Reshaping a nanobody against a Chitinophaga DUF4348 protein

The target is a DUF4348 domain-containing protein from Chitinophaga, or possibly one domain of it. Its binding site combines strands bearing hydrophobic side chains with loops rich in charged ones.

Target sequence: MSRKRNRRVLLIFALLFYFFKSVGQQYSCCDREIKPFIEAFREAESGEMDYTDTFKKSIRLIFEKEFDDSIMVMLDDSIIYNSMIITNKPYAPRAKFIDVDYSMKKDTPYLVIKRADGKCIWFYLIPGHRVAYINYFKDPGVWMVELSNIHRQYI

Starting nanobody: QVQLQESGGGLVQPGGSLRLSCAASGDFSKVYMVGWYRQAPGHQRELVAVKFRSGIEIYTESVKGRFTISRDNARKMVYLQMNSLKPEDTAVYYCNADRGPGYYPGSDDYEYWGQGTQVTVSS

Predicted complex (target, then binder):
């Protein structure tokens, strides 16, 4: 085992590996075991809206109840939202909508959603699944994201 | 509108079992998420279990493997099967139903709560 040569090679690989892993390590703190649920395509029922259009490169993020949190949303490596979301107060909307346009993306982009406490989830965008229902449950400390082709009824 | 009423609480010894029921009236067909919460005296209300229309279930860590949430749409019922009960499970249990996030601030036709049922685990 050539210790000196291996140290130089390891350092070079570590620096290169760190650079390429930098994006992946940035999201390694996201619980990879927590994946979005991908709802089967379905037809809209009365009062619902059809968001299936597979050629439209946009998605609506719907942050449902129980938020009083500073939330950061990244599209690939770009921060597209970084502010407070409040949905757990009587005077506040029970949901926060964030519309994401990704028409400039060539490849399949991904989103990262991160709380101020570092808890995050990431997932690839899927053509036709243009609505994401987003919840966070502080105990047990898990994200729940459902990807859907249907915008459910809102009043 | 959805109205919820819990039943099935009571006194049980440690290690025992109870099944909580939650009867819904009104338009239950649009409810996409049902849940059970509990509140012990002097504590904040806490999550016990949630079941999504998709079938995904989320449990607080202290009840995993012991409690099971279920839903019967035809009978408009939500259940919580509670096994291996511990004194720490003593609380008022509340049924919750959610039709979807409200778009409009102040809308009450969005999330519904029952009045609660007492569960006491004592030897």
């Amino acid at each position: 085992m050539s210790r000196k040569r291996n140290r130089r090679v390891l350092l070079i690989f570590a620096l290169l590996f760190y650079f390429f892993k930098s994006v992946g390590q940035q999201y390694s703190c996201c619980d990879r075991e927590i994946k979005p649920f991908i709802e089967a395509f379905r037809e809209a029922e009365s009062g619902e809206m059809d968001y299936t259009d597979t050629f439209k490169k946009s998605i609506r993020l719907i942050f449902e109840k129980e938020f009083d949190d500073s939330i950061m949303v990244m599209l690939d490596d770009s921060i597209i939202y970084n502010s407070m979301i409040i949905t757990n107060k009587p005077y506040a909307p029970r949901a926060k909508f964030i519309d994401v346009d990704y028409s400039m993306k060539k490849d399949t982009p991904y989103l990262v959603i991160k709380r101020a406490d570092g808890k995050c989830i990431w997932f690839y965008l899927i053509p036709g699944h243009r609505v994401a229902y987003i919840n966070y449950f502080k105990d047990p400390g898990v994200w729940m994201v459902e990807l859907s082709n249907i915008h459910r009824q809102y009043i | 509108q959805v109205q919820l009423q819990e039943s099935g609480g009571g006194l049980v010894q440690p290690g025992g079992s109870l099944r909580l029921s939650c009867a819904a009236s009104g338009d239950f067909s649009k409810v996409y998420m049902v849940g059970w919460y509990r509140q012990a005296p002097g504590h904040q209300r806490e999550l016990v279990a949630v079941k999504f229309r998709s079938g995904i279930e989320i449990y607080t860590e202290s009840v995993k493997g012991r409690f099971t949430i279920s839903r019967d749409n035809a009978r408009k019922m939500v259940y919580l099967q509670m096994n291996s009960l511990k004194p720490e499970d003593t609380a008022v249990y509340y049924c919750n139903a959610d039709r979807g996030p409200g778009y409009y601030p102040g809308s009450d036709d969005y999330e519904y709560w029952g009045q609660g049922t007492q569960v006491t685990v004592s030897s």

Numbering runs sequentially along each chain, without an antibody scheme. All structures and outcomes here are predictions, not measurements. Each variant is made from and compared with the reference, the best design so far.

In the starting binder, Y32 hydrogen-bonds to target E64, V50 touches target F137, S54 hydrogen-bonds to target E146, and Y103 rests on target F97. What do Y32→V, V50→I, S54→R and Y103→R do together?

They give a predicted loss, with no reliable pose. Removing both aromatic rings may cost packing, but no mutation can be singled out.

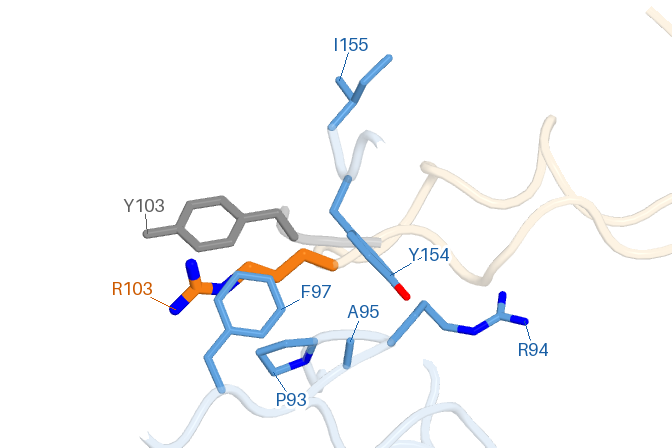
Y103→R near target R94, F97 and Y154, with the old side chain gray, the new one orange and target residues blue. Each close-up shows one of several predicted models, with close polar atoms joined by dashes; the text goes by what most predictions agree on, which may be fewer bonds.

Binder I58 lies against target F137, P140, V142 and M144. In CDR3, D98 forms a salt bridge with target K65, G100 grazes target E64, and Y110 leans on target R94. How do I58→L, D98→P, G100→R and Y110→F fare?

This variant is less likely to bind, by the model, and its placement is uncertain. Proline cannot keep the salt bridge, which is one possible cause.

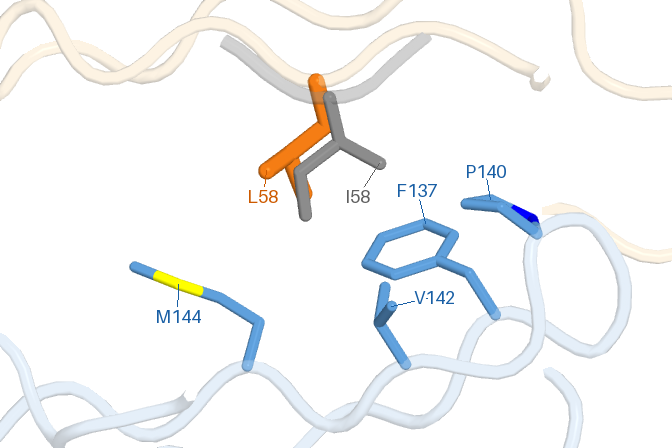
I58→L beside target F137, P140, V142 and M144.

Binder P101 nestles among target I62, E64, A95 and Y154, while binder E111 pairs with target K65 and R94. What if I58→L, at the hydrophobic patch, comes with P101→L and E111→S?

A weaker binder is expected, and no dependable pose emerges. Serine gives up the charge pairing, though either leucine could also contribute.

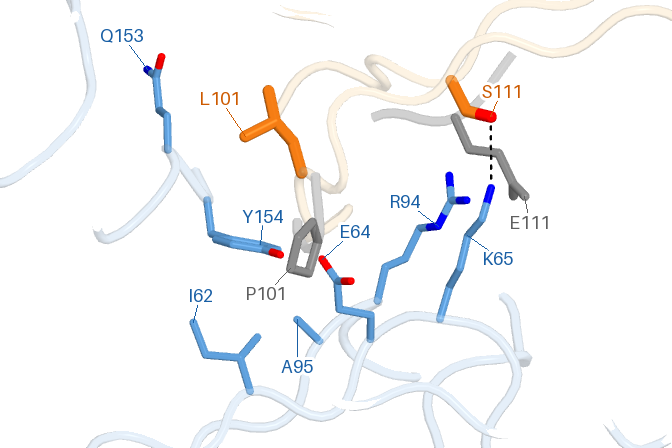
P101→L and E111→S with target E64, K65, R94 and Y154.

Binder P105 only brushes target Y91, A92 and P93. Does P105→L matter?

It brings a predicted loss and leaves the pose unresolved. Such light contacts explain little, so proline's ring may instead help shape CDR3.

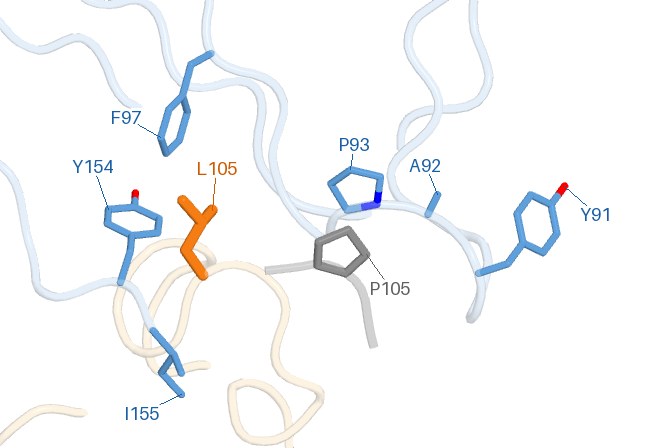
P105→L near target Y91, A92 and P93.

Binder Y59 skims target P140. In CDR3, G102 skims target R94, A95 and Y154, Y104 grazes target I155, and G106 grazes target P90. What follows from Y59→D, G102→T, Y104→F and G106→N?

The model finds binding less likely and cannot place the variant confidently. The glycines may permit backbone turns that other residues resist, but their role is not isolated.

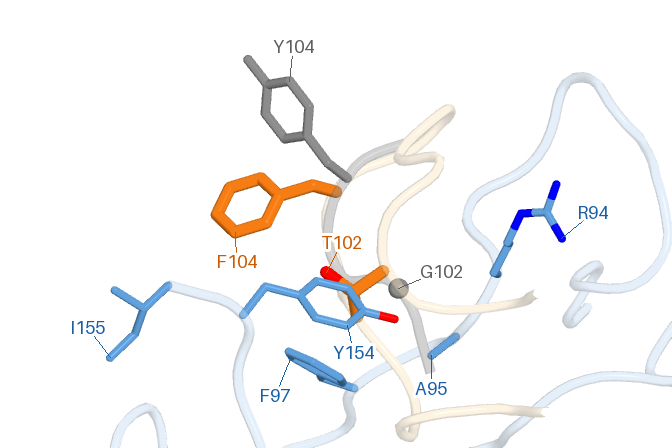
G102→T and Y104→F beside target R94, A95, Y154 and I155.

The starting design is still the reference, with its P101 against target I62, E64, A95 and Y154. What does P101→F do alone?

It yields a large predicted gain and becomes the reference. The ring lies against target Q153, while binder F52 reaches target N135 and binder P105 settles on target Y91. Binder E46 also leaves the like-charged target D139. The benefit may therefore come from adjustments across the interface.

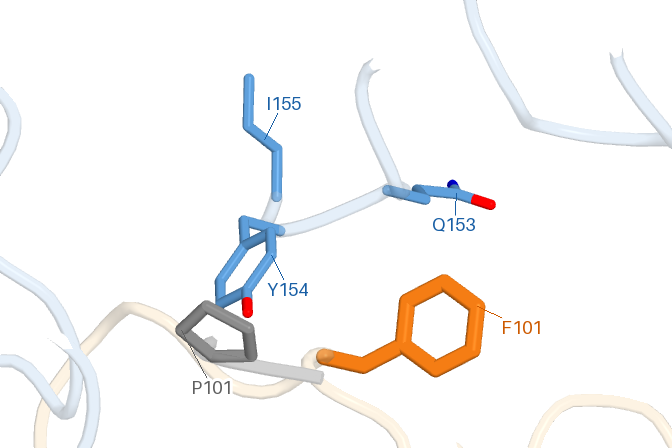
P101→F with target Q153, Y154 and I155.

Binder F52 now contacts target N135, F137, M144 and E146, binder I56 covers target F37 and M144, and binder F101 meets target Q153. What happens with F52→S, I56→G and the reversal F101→P?

The result is expected to be a stronger binder, and all three mutations carry forward. Binder S52 hydrogen-bonds to target E146, G56 makes only glancing contact, and P101 sits against target R94, A95 and Y154. Binder M33 gains contact with target M144. Only S52 and G56 now differ from the start, so that pair accounts for the progress since then, perhaps by letting CDR2 fit more closely.

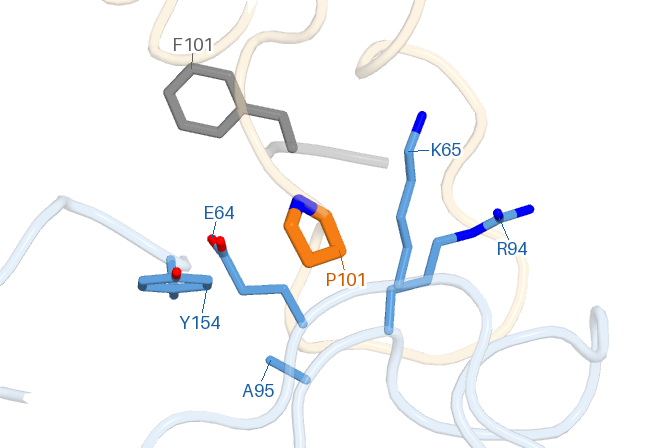
F101→P near target R94, A95 and Y154.

Binder K30 hydrogen-bonds to the backbone of target S46, binder R53 pairs with target E45, and binder G55 grazes target F37 and E146. How do K30→L, R53→P and G55→R compare?

They produce a predicted loss. The pose shifts, and although binder R55 hydrogen-bonds to target I38 and E146, the links to target S46 and E45 disappear. The new bonds probably do not repay that cost.

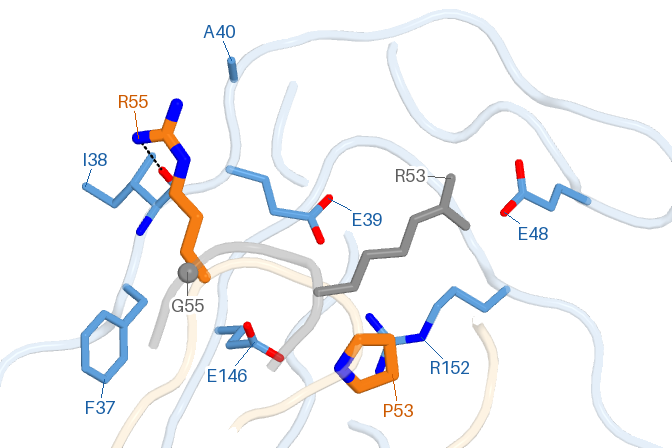
G55→R and R53→P with target F37, I38, E146 and R152.

Binder G56 sits just within reach of target F37, M144 and E146. What is the effect of G56→R?

Binding becomes less likely, by the model. Arginine contacts target F37 and M144, as the original isoleucine did, and binder Y110 trades target R94 for I155. Extra contact need not help, and this position may suit glycine's small size or flexibility.

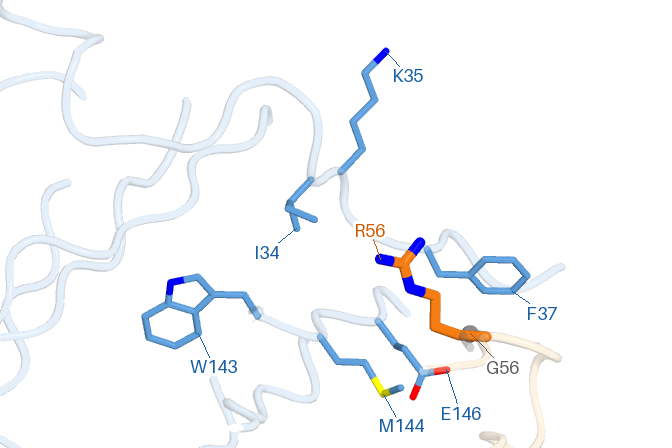
G56→R beside target F37, M144 and E146.

In CDR2, R53 pairs with target E45, E57 brushes target M144, and I58 covers target F137, P140, V142 and M144. What comes of R53→S, E57→P and I58→L?

A much weaker binder is expected. Binder S53 finds no lasting partner, P57 only grazes target F37, and L58 keeps just target F137 and M144. Lost charge pairing and reduced packing plausibly add up. Every variant containing L58 has fared worse, though none tests it alone.

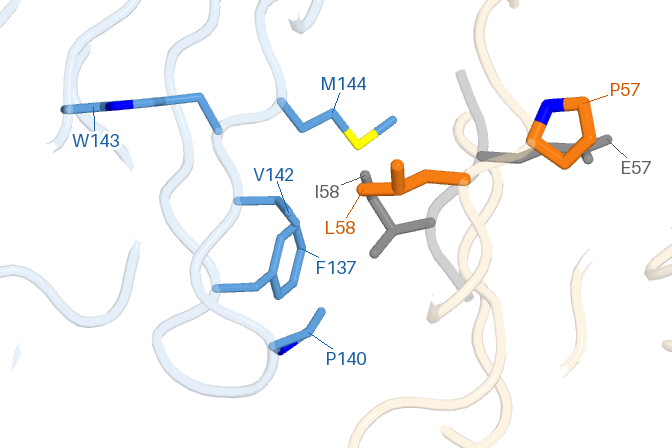
I58→L and E57→P near target F137, P140, V142 and M144.

Binder M33, in CDR1, rests on target M144. What does M33→F change?

This variant is more likely to bind, by the model, and takes over as the reference. The ring spans target K65, N135, F137 and M144, probably filling that surface better than methionine. As the pose shifts, binder Y32 hydrogen-bonds to target E146 and R152, binder L47 makes a backbone hydrogen bond with target D139, and binder K30 releases target S46.

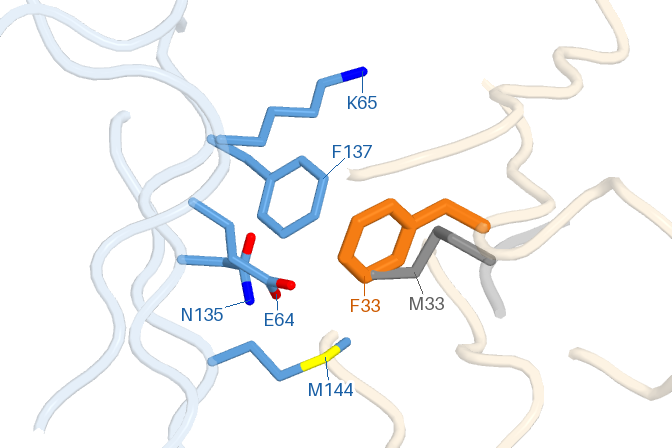
M33→F among target K65, N135, F137 and M144.

Binder S54 now touches and hydrogen-bonds to target E39. How does S54→Y fare?

Predicted binding is about the same, so serine stays. Tyrosine lies against target E39 and R42 and hydrogen-bonds to the latter, while binder F33 loses target K65. These exchanges may simply balance.

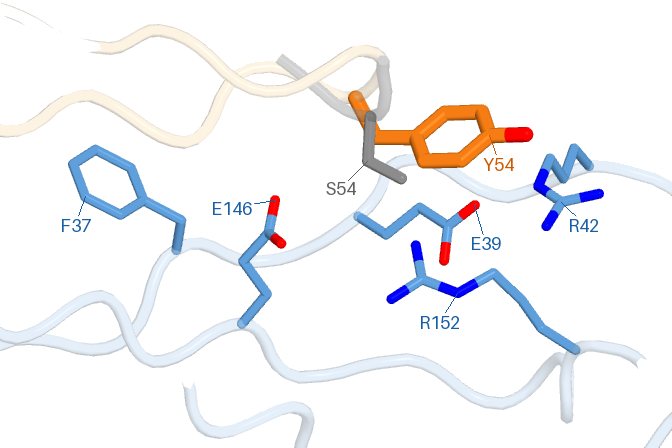
S54→Y with target F37, E39 and R42.

Binder Y32 hydrogen-bonds to target E146 and R152 and leans on the latter. What about Y32→R?

The prediction hardly moves, and the reference stands. Arginine forms salt bridges with target E64 and E146 but sits against the positive target R152, which may offset them.

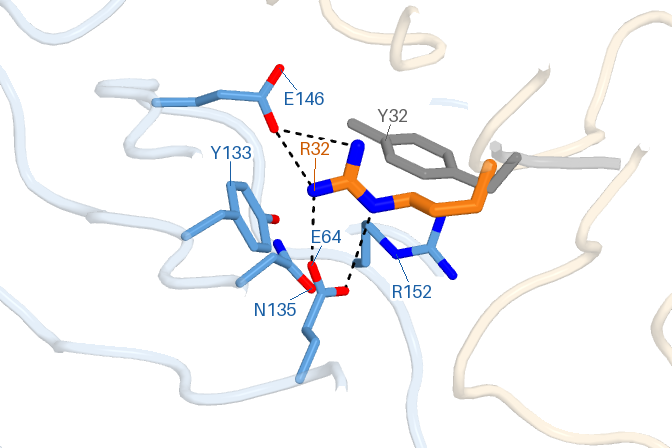
Y32→R near target E64, E146 and R152.

Binder K30 and S107 have no stable target contacts, Y32 still bonds to target E146 and R152, and binder I58 covers target F137, V142 and M144. What results from K30→S, Y32→R, I58→V and S107→A?

Together they give a predicted gain, and all are kept. Binder R32 again pairs with target E64 and E146, V58 preserves isoleucine's contacts, and S30 and A107 remain unengaged. Binder R53 adds a salt bridge to target E48. Since Y32→R alone is neutral, the gain seems to need at least one of its companions, but the contacts do not reveal which.

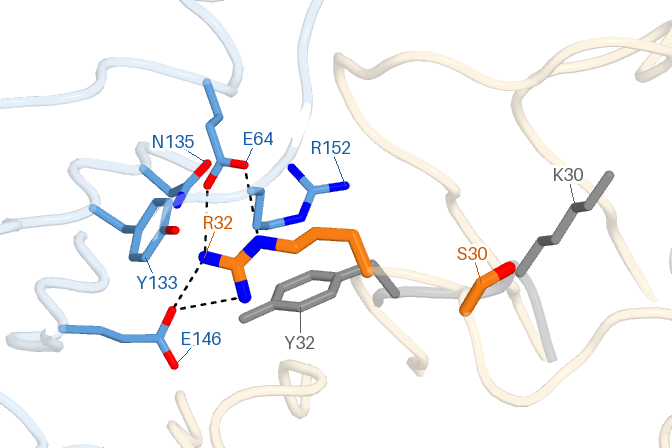
Y32→R and K30→S with target E64, E146 and R152.

Binder S52 touches target M144 and hydrogen-bonds to target E146. What does S52→E do?

It is expected to weaken binding, so serine remains. Glutamate forms a salt bridge with target R152 but crowds the equally negative target E146, and binder P101 and Y104 lose their hydrogen bonds to target R152. Repulsion and competition for that arginine are both plausible causes.

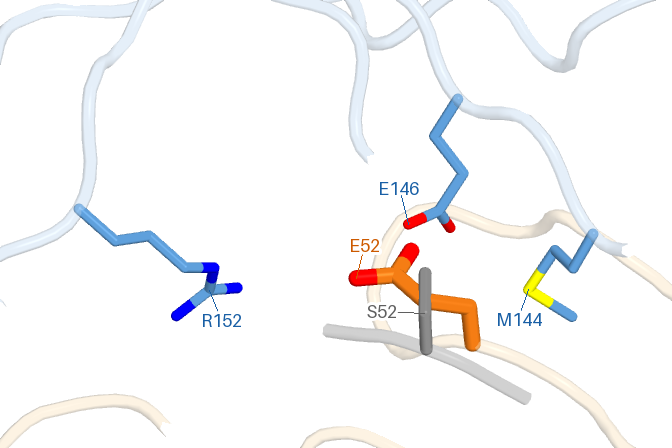
S52→E beside target M144, E146 and R152.

The best design overall carries K30→S, Y32→R, M33→F, F52→S, I56→G, I58→V and S107→A. It is far more likely to bind than the start, by the model, and its interface is confidently predicted.

Final nanobody: QVQLQESGGGLVQPGGSLRLSCAASGDFSSVRFVGWYRQAPGHQRELVAVKSRSGGEVYTESVKGRFTISRDNARKMVYLQMNSLKPEDTAVYYCNADRGPGYYPGADDYEYWGQGTQVTVSS

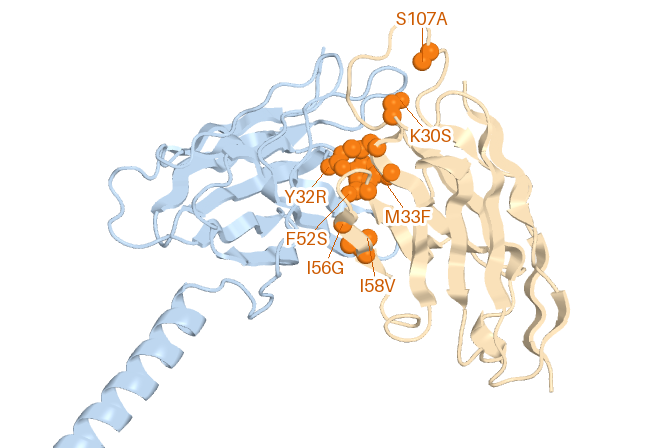
The final complex, with the target pale blue, the binder pale orange and side chains that differ from the start as orange spheres.

The predictions favor hydrophobic cover for target F137, V142 and M144, supplied by an aromatic ring at binder position 33 along with L47, V50 and a beta-branched valine or isoleucine at 58. Near target E146 they favor small binder residues, S52 and G56, each making a hydrogen bond. Around this core, binder R53 pairs with target E45 and E48, and binder D98 with target K65. Binder position 32 accepts tyrosine or arginine, and 54 serine or tyrosine. In CDR3, P101 fits against target R94, A95 and Y154, though phenylalanine does well there in the starting background, while binder Y103 and Y104 hold target Q153 and R152.

The predictions argue against glutamate at binder position 52, arginine at 56 and leucine at 105. Less certainly, because these mutations come only in groups, they also discourage leucine at 58 and the removal of R53 or D98.